The target is an HTH arsR-type domain-containing protein from Thermococcaceae.

Target sequence: MEELKEIMKSHILGNPVRLGIMIFLLPRRKAPFSQIQKVLDLTPGNLDSHIRVLERNGLVKTYKVIADRPRTVVEITDFGMEEAKRFLSSLKAVIDGLDL

Starting binder: MNEELLKEGTKEGLKYAGDNEDLQNAIYNLMDIVADKDLKYLEEYGSELVNDPQIQKEYGVDKKTLEKIVNHAKSVYKKMQ

Backbone model:
């Protein structure tokens, strides 16, 4: 039950949208805001709100680039990778105990 | 042509932001939506920026500034039509 308590403490990553963003970024390291928006089917305002929370907590960073068009790039930090993996490991342990 | 309109529109929009990173991010996000020609999301994001007092508080700006940024993005959208 320690893993369940860890999941319940995780108010940042316990949000399904923010967890989805972190899972999307784990194998990619970084992605444009517009790509995250479209793949996860989020409104721009909803995504912006969640990215702010993630960045304030050090889980991602954002920066601006201009290439073919202006973009905000969202990049998972090393700390964010560690925190996401810890949360997912706890979730996996709980799921394994449920015998689904 | 559309690439140049987007680059110039972004530069002009950033004049409203100065050193305010929240406004800079909003301008980049608005211009990215304009580049996708997604009028539905342009109007939705614009309304969220202008009509949410919590955004005014978090960004440290008034509604008038947010209206200028959104109207600027809409003007770039119109030029691309």
């Amino acid at each position: 039950m320690e893993e369940l308590k860890e999941i319940m403490k995780s108010h940042i990553l316990g949000n399904p949208v923010r967890l989805g963003i972190m899972i999307f970024l784990l194998p990619r390291r970084k992605a444009p805001f517009s790509q995250i928006q479209k793949v996860l089917d989020l409104t721009p305002g909803n995504l912006d709100s969640h990215i702010r929370v993630l960045e304030r907590n050090g889980l991602v960073k954002t920066y601006k680039v201009i290439a073919d068009r202006p973009r905000t790039v969202v990049e998972i930090t090393d700390f964010g990778m560690e925190e996401a993996k810890r949360f997912l490991s706890s979730l996996k342990a709980v799921i394994d105990g449920l015998d689904l | 042509m559309n690439e140049e309109l987007l680059k110039e529109g972004t530069k002009e929009g950033l004049k409203y932001a100065g050193d305010n990173e929240d406004l800079q991010n909003a301008i980049y996000n608005l211009m990215d939506i304009v580049a996708d020609k997604d009028l539905k999301y342009l109007e939705e994001y614009g309304s969220e920026l202008v009509n949410d007092p919590q955004i005014q508080k978090e960004y440290g700006v008034d509604k008038k500034t947010l209206e200028k940024i959104v109207n600027h993005a809409k003007s770039v959208y119109k030029k691309m039509q």

All structures and binding effects described here come from modeling, and none has been checked by experiment.

Trial 1 makes the mutation E58→P in the binder's helix 4, and predicted affinity increases greatly. The glutamate only grazes target R52, whereas the proline ring rests against it. Binder E48 also comes into contact with target G45, while binder D22 loses its salt bridge to R52. Proline restricts the backbone, so it may help by adjusting how this part of the binder sits on the target. This variant becomes the working design.

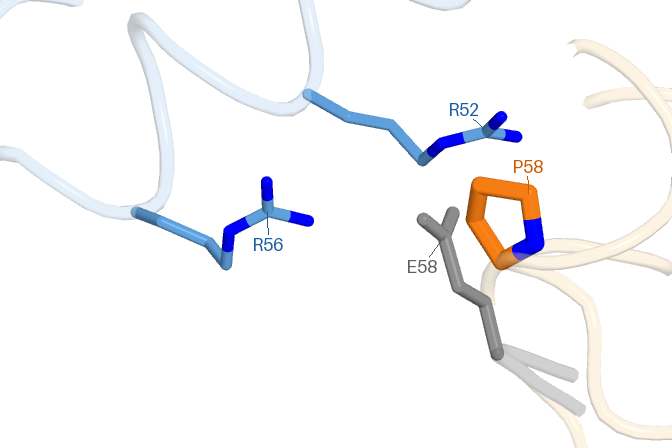
E58→P beside target R52 and R56, with the old side chain in gray, the new one in orange and target residues in blue. These views use one predicted model apiece and draw its polar contacts as dashes; the discussion ignores those that don't recur across predictions.

Trial 2 tries Y45→H in helix 3, which ranks far worse and is dropped. The tyrosine lies against target P44 and G45, where the lack of a glycine side chain lets a flat ring approach the backbone. With histidine, the binder cannot be placed reliably on the target. The smaller, more polar ring may cover this patch poorly.

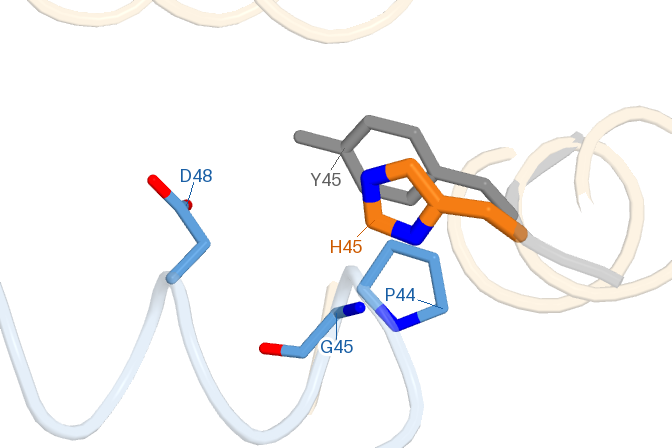
Y45→H laid onto the earlier design's pose, near target P44, G45 and D48.

In trial 3, D32→E in helix 2 lowers predicted affinity. The aspartate hydrogen-bonds to target S34, makes a backbone hydrogen bond with R69, and forms salt bridges with R69 and R71. Glutamate keeps the S34 bond and reaches the backbone of target F33, S34 and T72, but gives up both salt bridges. The extra methylene seems to carry the charge away from the arginines, and new polar contacts from binder D36 and D38 do not make up for it. D32 stays.

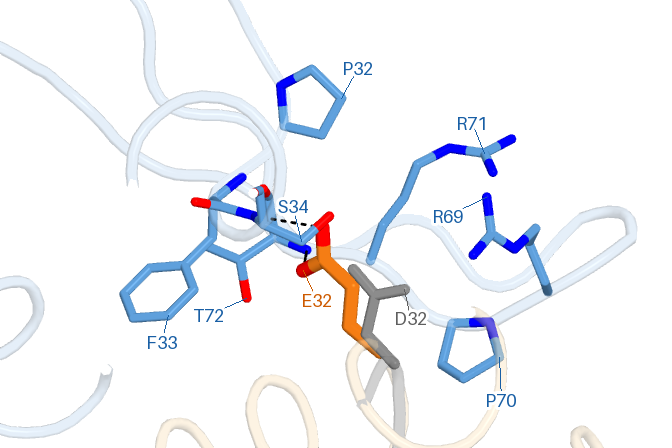
D32→E among target F33, S34, R69, R71 and T72.

Trial 4, E21→Y in helix 2, is predicted to diminish binding sharply and is discarded. The glutamate only brushes target K64, and the tyrosine finds no lasting partner. Binder D22 regains its salt bridge with target R52, but three contacts disappear: binder Q24 with target K64, binder Y28 with target R71, and binder E48 with target G45. Even a peripheral residue can apparently affect how the rest of the binder sits.

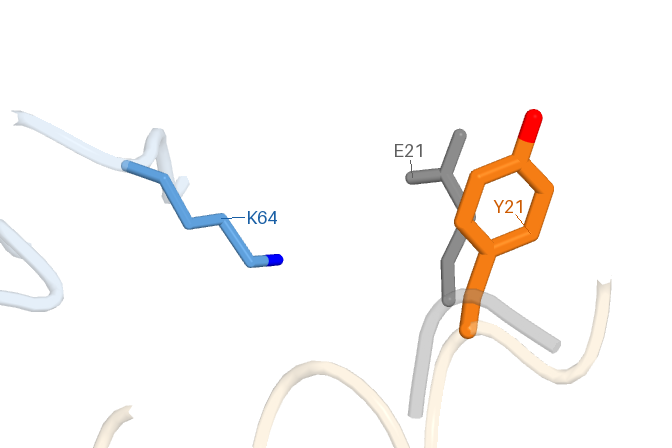
E21→Y next to target K64.

Trial 5 shortens a helix 3 side chain with E44→D, and the design ranks far worse. The glutamate leans on target T43, while the aspartate variant yields no trustworthy model of the complex. One modest contact does not explain so large an effect, although aspartate's low helix propensity could contribute. E44 is retained.

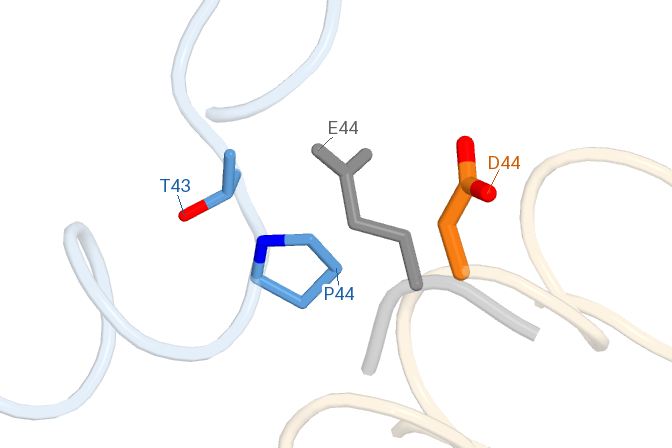
E44→D beside target T43 and P44.

With N25→D in helix 2, trial 6 gives much lower predicted affinity. The asparagine hydrogen-bonds to K64 on a target strand, and without it the binder's placement becomes uncertain. An acid near a lysine might look attractive, but aspartate cannot donate a hydrogen bond as an amide does, and its charge is costly to bury. Either could matter here, and N25 stays.

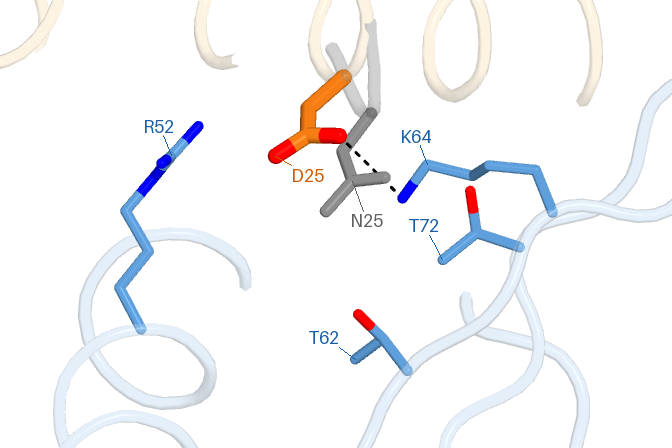
N25→D with target R52, T62, K64 and T72.

Trial 7 tests E21→R, which is predicted to be harmful. Where glutamate has only a glancing contact with target K64, arginine forms a salt bridge with target E55 and a hydrogen bond with T62. However, it also puts a positive charge near K64, and the same three contacts vanish as with tyrosine. Since both replacements are larger and remove the acid, the shared cause may be added bulk or the loss of a negative charge near K64. The working design keeps E21.

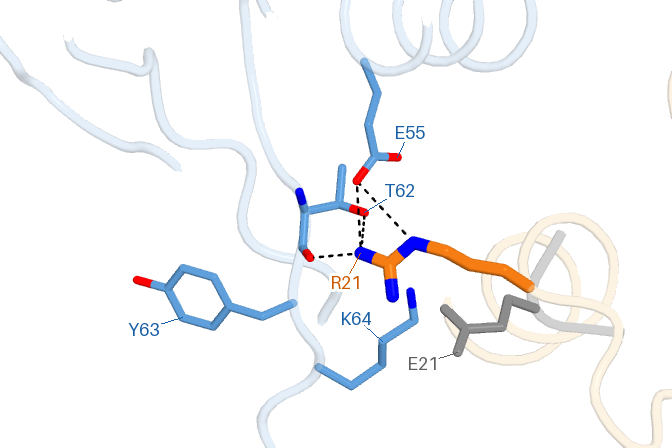
E21→R near target E55, T62 and K64.

In trial 8, predicted affinity falls steeply with Y59→A in helix 4. The tyrosine lies along target R52 and hydrogen-bonds to both R52 and target D48. Alanine offers neither the ring nor the hydroxyl, and no dependable binding pose emerges. Y59 looks like an anchor and is kept, though this mutation cannot tell us which part of it matters more.

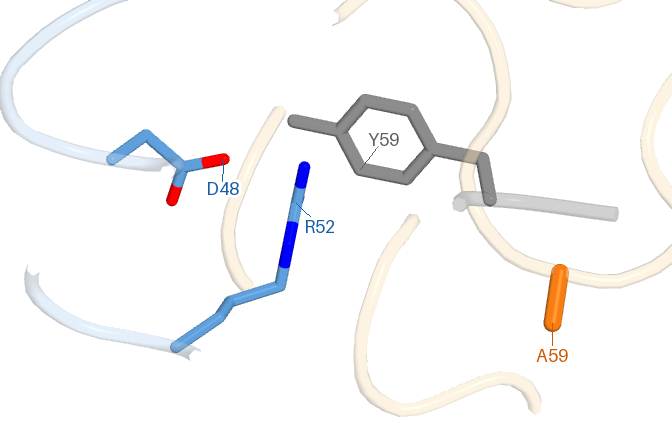
Y59→A overlaid on the earlier design's pose, with target D48 and R52.

Trial 9 introduces E48→G in helix 3 and ranks far worse. The glutamate hydrogen-bonds to target T43 and to the backbone of G45, and it also sits against G45. This is the start of a target helix, where exposed backbone NH groups generally welcome a carboxylate. Glycine removes that group and may loosen the binder's own helix, leaving the modeled complex ill defined. The mutation is rejected.

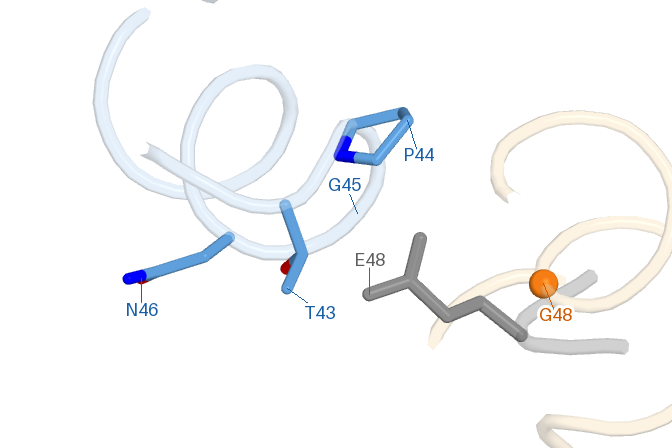
E48→G facing target T43, P44, G45 and N46.

Trial 10, Y45→W, is predicted to be very harmful and is also set aside. The tyrosine's fit against target P44 and G45 gives way to a complex that cannot be modeled with confidence. Taken with the histidine result, this suggests that aromatic character is not enough and that the site suits tyrosine's particular size and shape.

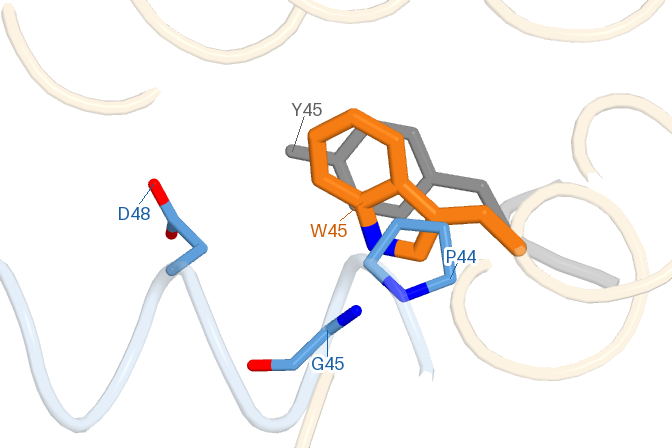
Y45→W at target P44, G45 and D48.

Trial 11 removes a hydroxyl with Y28→F in helix 2, and predicted affinity is higher. Both rings nestle among target K64, I66, P70 and R71, a surface built from nonpolar side chains and the aliphatic parts of two basic ones. The tyrosine shows no hydrogen bond to the target, so phenylalanine plausibly keeps the fit without having to accommodate an unpaired polar group. Binder D22 also gains a salt bridge with target R56 in this model. F28 joins the working design.

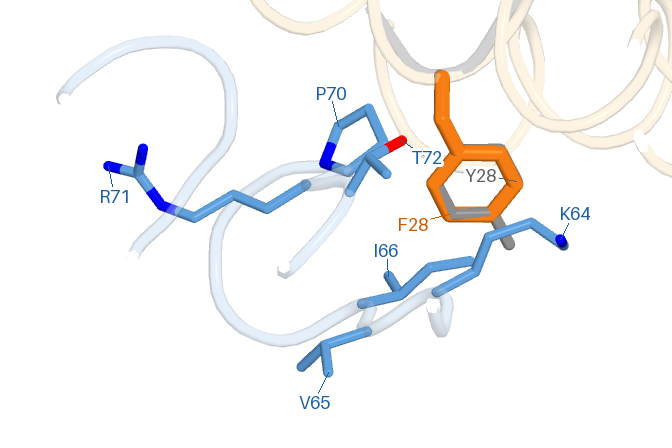
Y28→F surrounded by target K64, I66, P70 and R71.

In trial 12, Y41→D in helix 3 is predicted to boost binding. The tyrosine only touches target P44. Aspartate keeps that contact and adds a hydrogen bond to target Q37 and a salt bridge to target K38. Binder D38 takes over from binder D36 as another partner for K38, and binder Y45 gains a hydrogen bond to target D48. A short acid seems to suit this polar, positively charged spot better than a large ring, and D41 is carried forward.

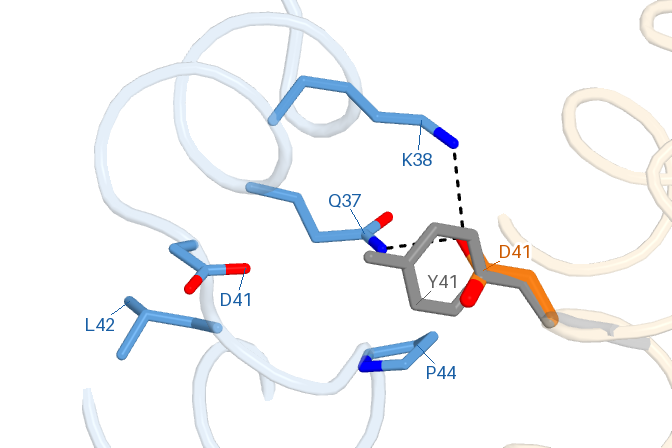
Y41→D with target Q37, K38 and P44.

Trial 13 tries E44→T and leaves predicted affinity about the same. Threonine touches target T43 just as glutamate does, though binder Y45 loses its hydrogen bond to target D48. The position evidently needs neither a negative charge nor a long side chain, so the earlier aspartate result cannot be blamed on shortening alone. With nothing gained, the working design keeps E44.

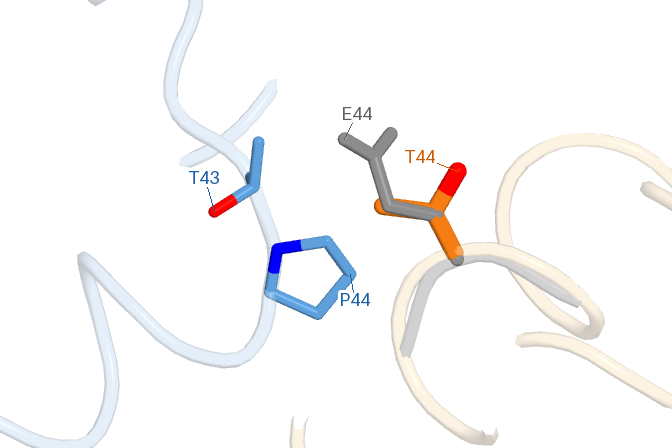
E44→T against target T43 and P44.

Trial 14 puts proline in helix 3 with E48→P, and predicted affinity decreases greatly. The hydrogen bonds to target T43 and G45 disappear, and proline makes no consistent contact in their place. Despite a few gains elsewhere, binder N25 loses a hydrogen bond to target T62, and binder D32 and D38 lose their salt bridges to target R71 and K38, respectively. Proline and glycine both lack the carboxylate and both disfavor helices, so these trials cannot separate the two explanations. E48 remains.

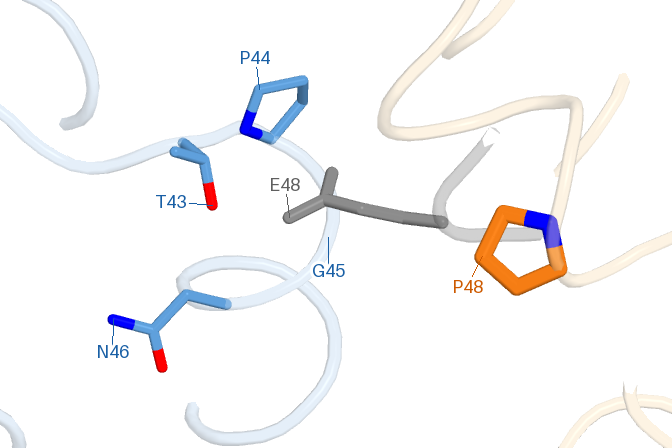
E48→P opposite target T43, P44, G45 and N46.

In trial 15, D32→V ranks far worse and is not kept. Valine settles against target P70 and R71 but replaces none of the aspartate's polar bonds to S34, R69 and R71. Nearby contacts shuffle too: binder F28 reaches target V65, for example, while binder N29 leaves target F33. Valine and glutamate both forfeit the arginine salt bridges, which suggests that this site needs a negative charge at just the right reach.

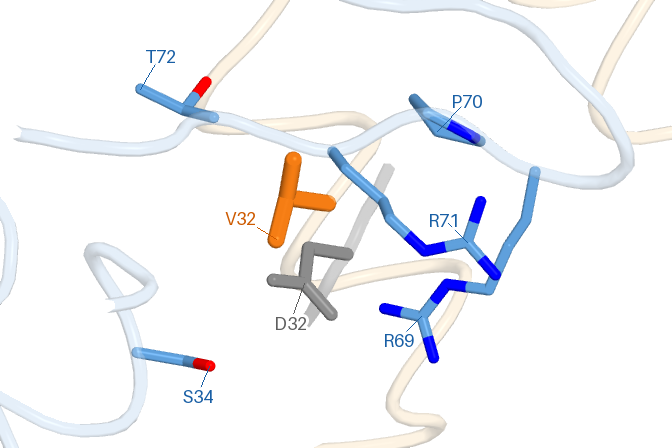
D32→V near target S34, R69, P70 and R71.

Trial 16 makes D22→Y in helix 2, and predicted affinity is lower. The aspartate rests against target R52, close to the like-charged target E55. Tyrosine keeps the R52 contact and removes that apparent repulsion, so the contacts do not explain the decline. D22 is retained.

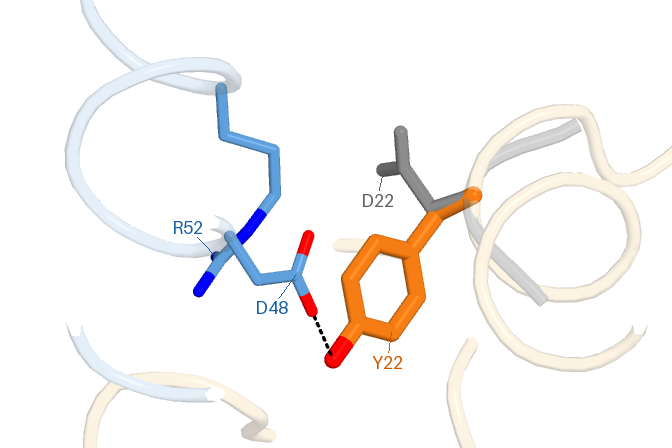
D22→Y beside target D48 and R52.

The best design overall is the one from trial 12, which combines E58→P, Y28→F and Y41→D. It ranks far better than the starting binder, and its interface is predicted with confidence.

Final binder: MNEELLKEGTKEGLKYAGDNEDLQNAIFNLMDIVADKDLKDLEEYGSELVNDPQIQKPYGVDKKTLEKIVNHAKSVYKKMQ

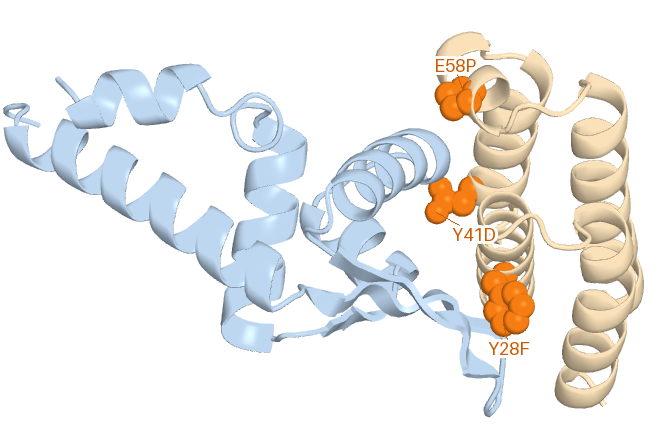
The whole final complex, with the target in pale blue, the binder in pale orange and side chains that differ from the start as orange spheres.

For this target, the predictions favor a binder whose helix 2 pairs a nonpolar ring with precisely placed polar groups. That means phenylalanine at 28 against target K64, I66, P70 and R71, a neutral amide at 25 for target T62 and K64, and aspartate at 32 for target S34, R69 and R71. On helix 3, they favor aspartate at 41 for target Q37 and K38, tyrosine at 45 over target P44 and G45, and glutamate at 48 for target T43 and the G45 backbone. On helix 4, they favor tyrosine at 59 against target D48 and R52, with proline beside it at 58. Position 44 accepts glutamate or threonine.

The predictions argue against swapping the acids at 21 and 22 for bulkier residues, placing aspartate at 25 or 44, lengthening or neutralizing D32, resizing the ring at 45, putting glycine or proline at 48, and trimming Y59 to alanine. Even conservative mutations can be costly in these models, and a new contact is worth little if it displaces the ones that already hold the binder in place.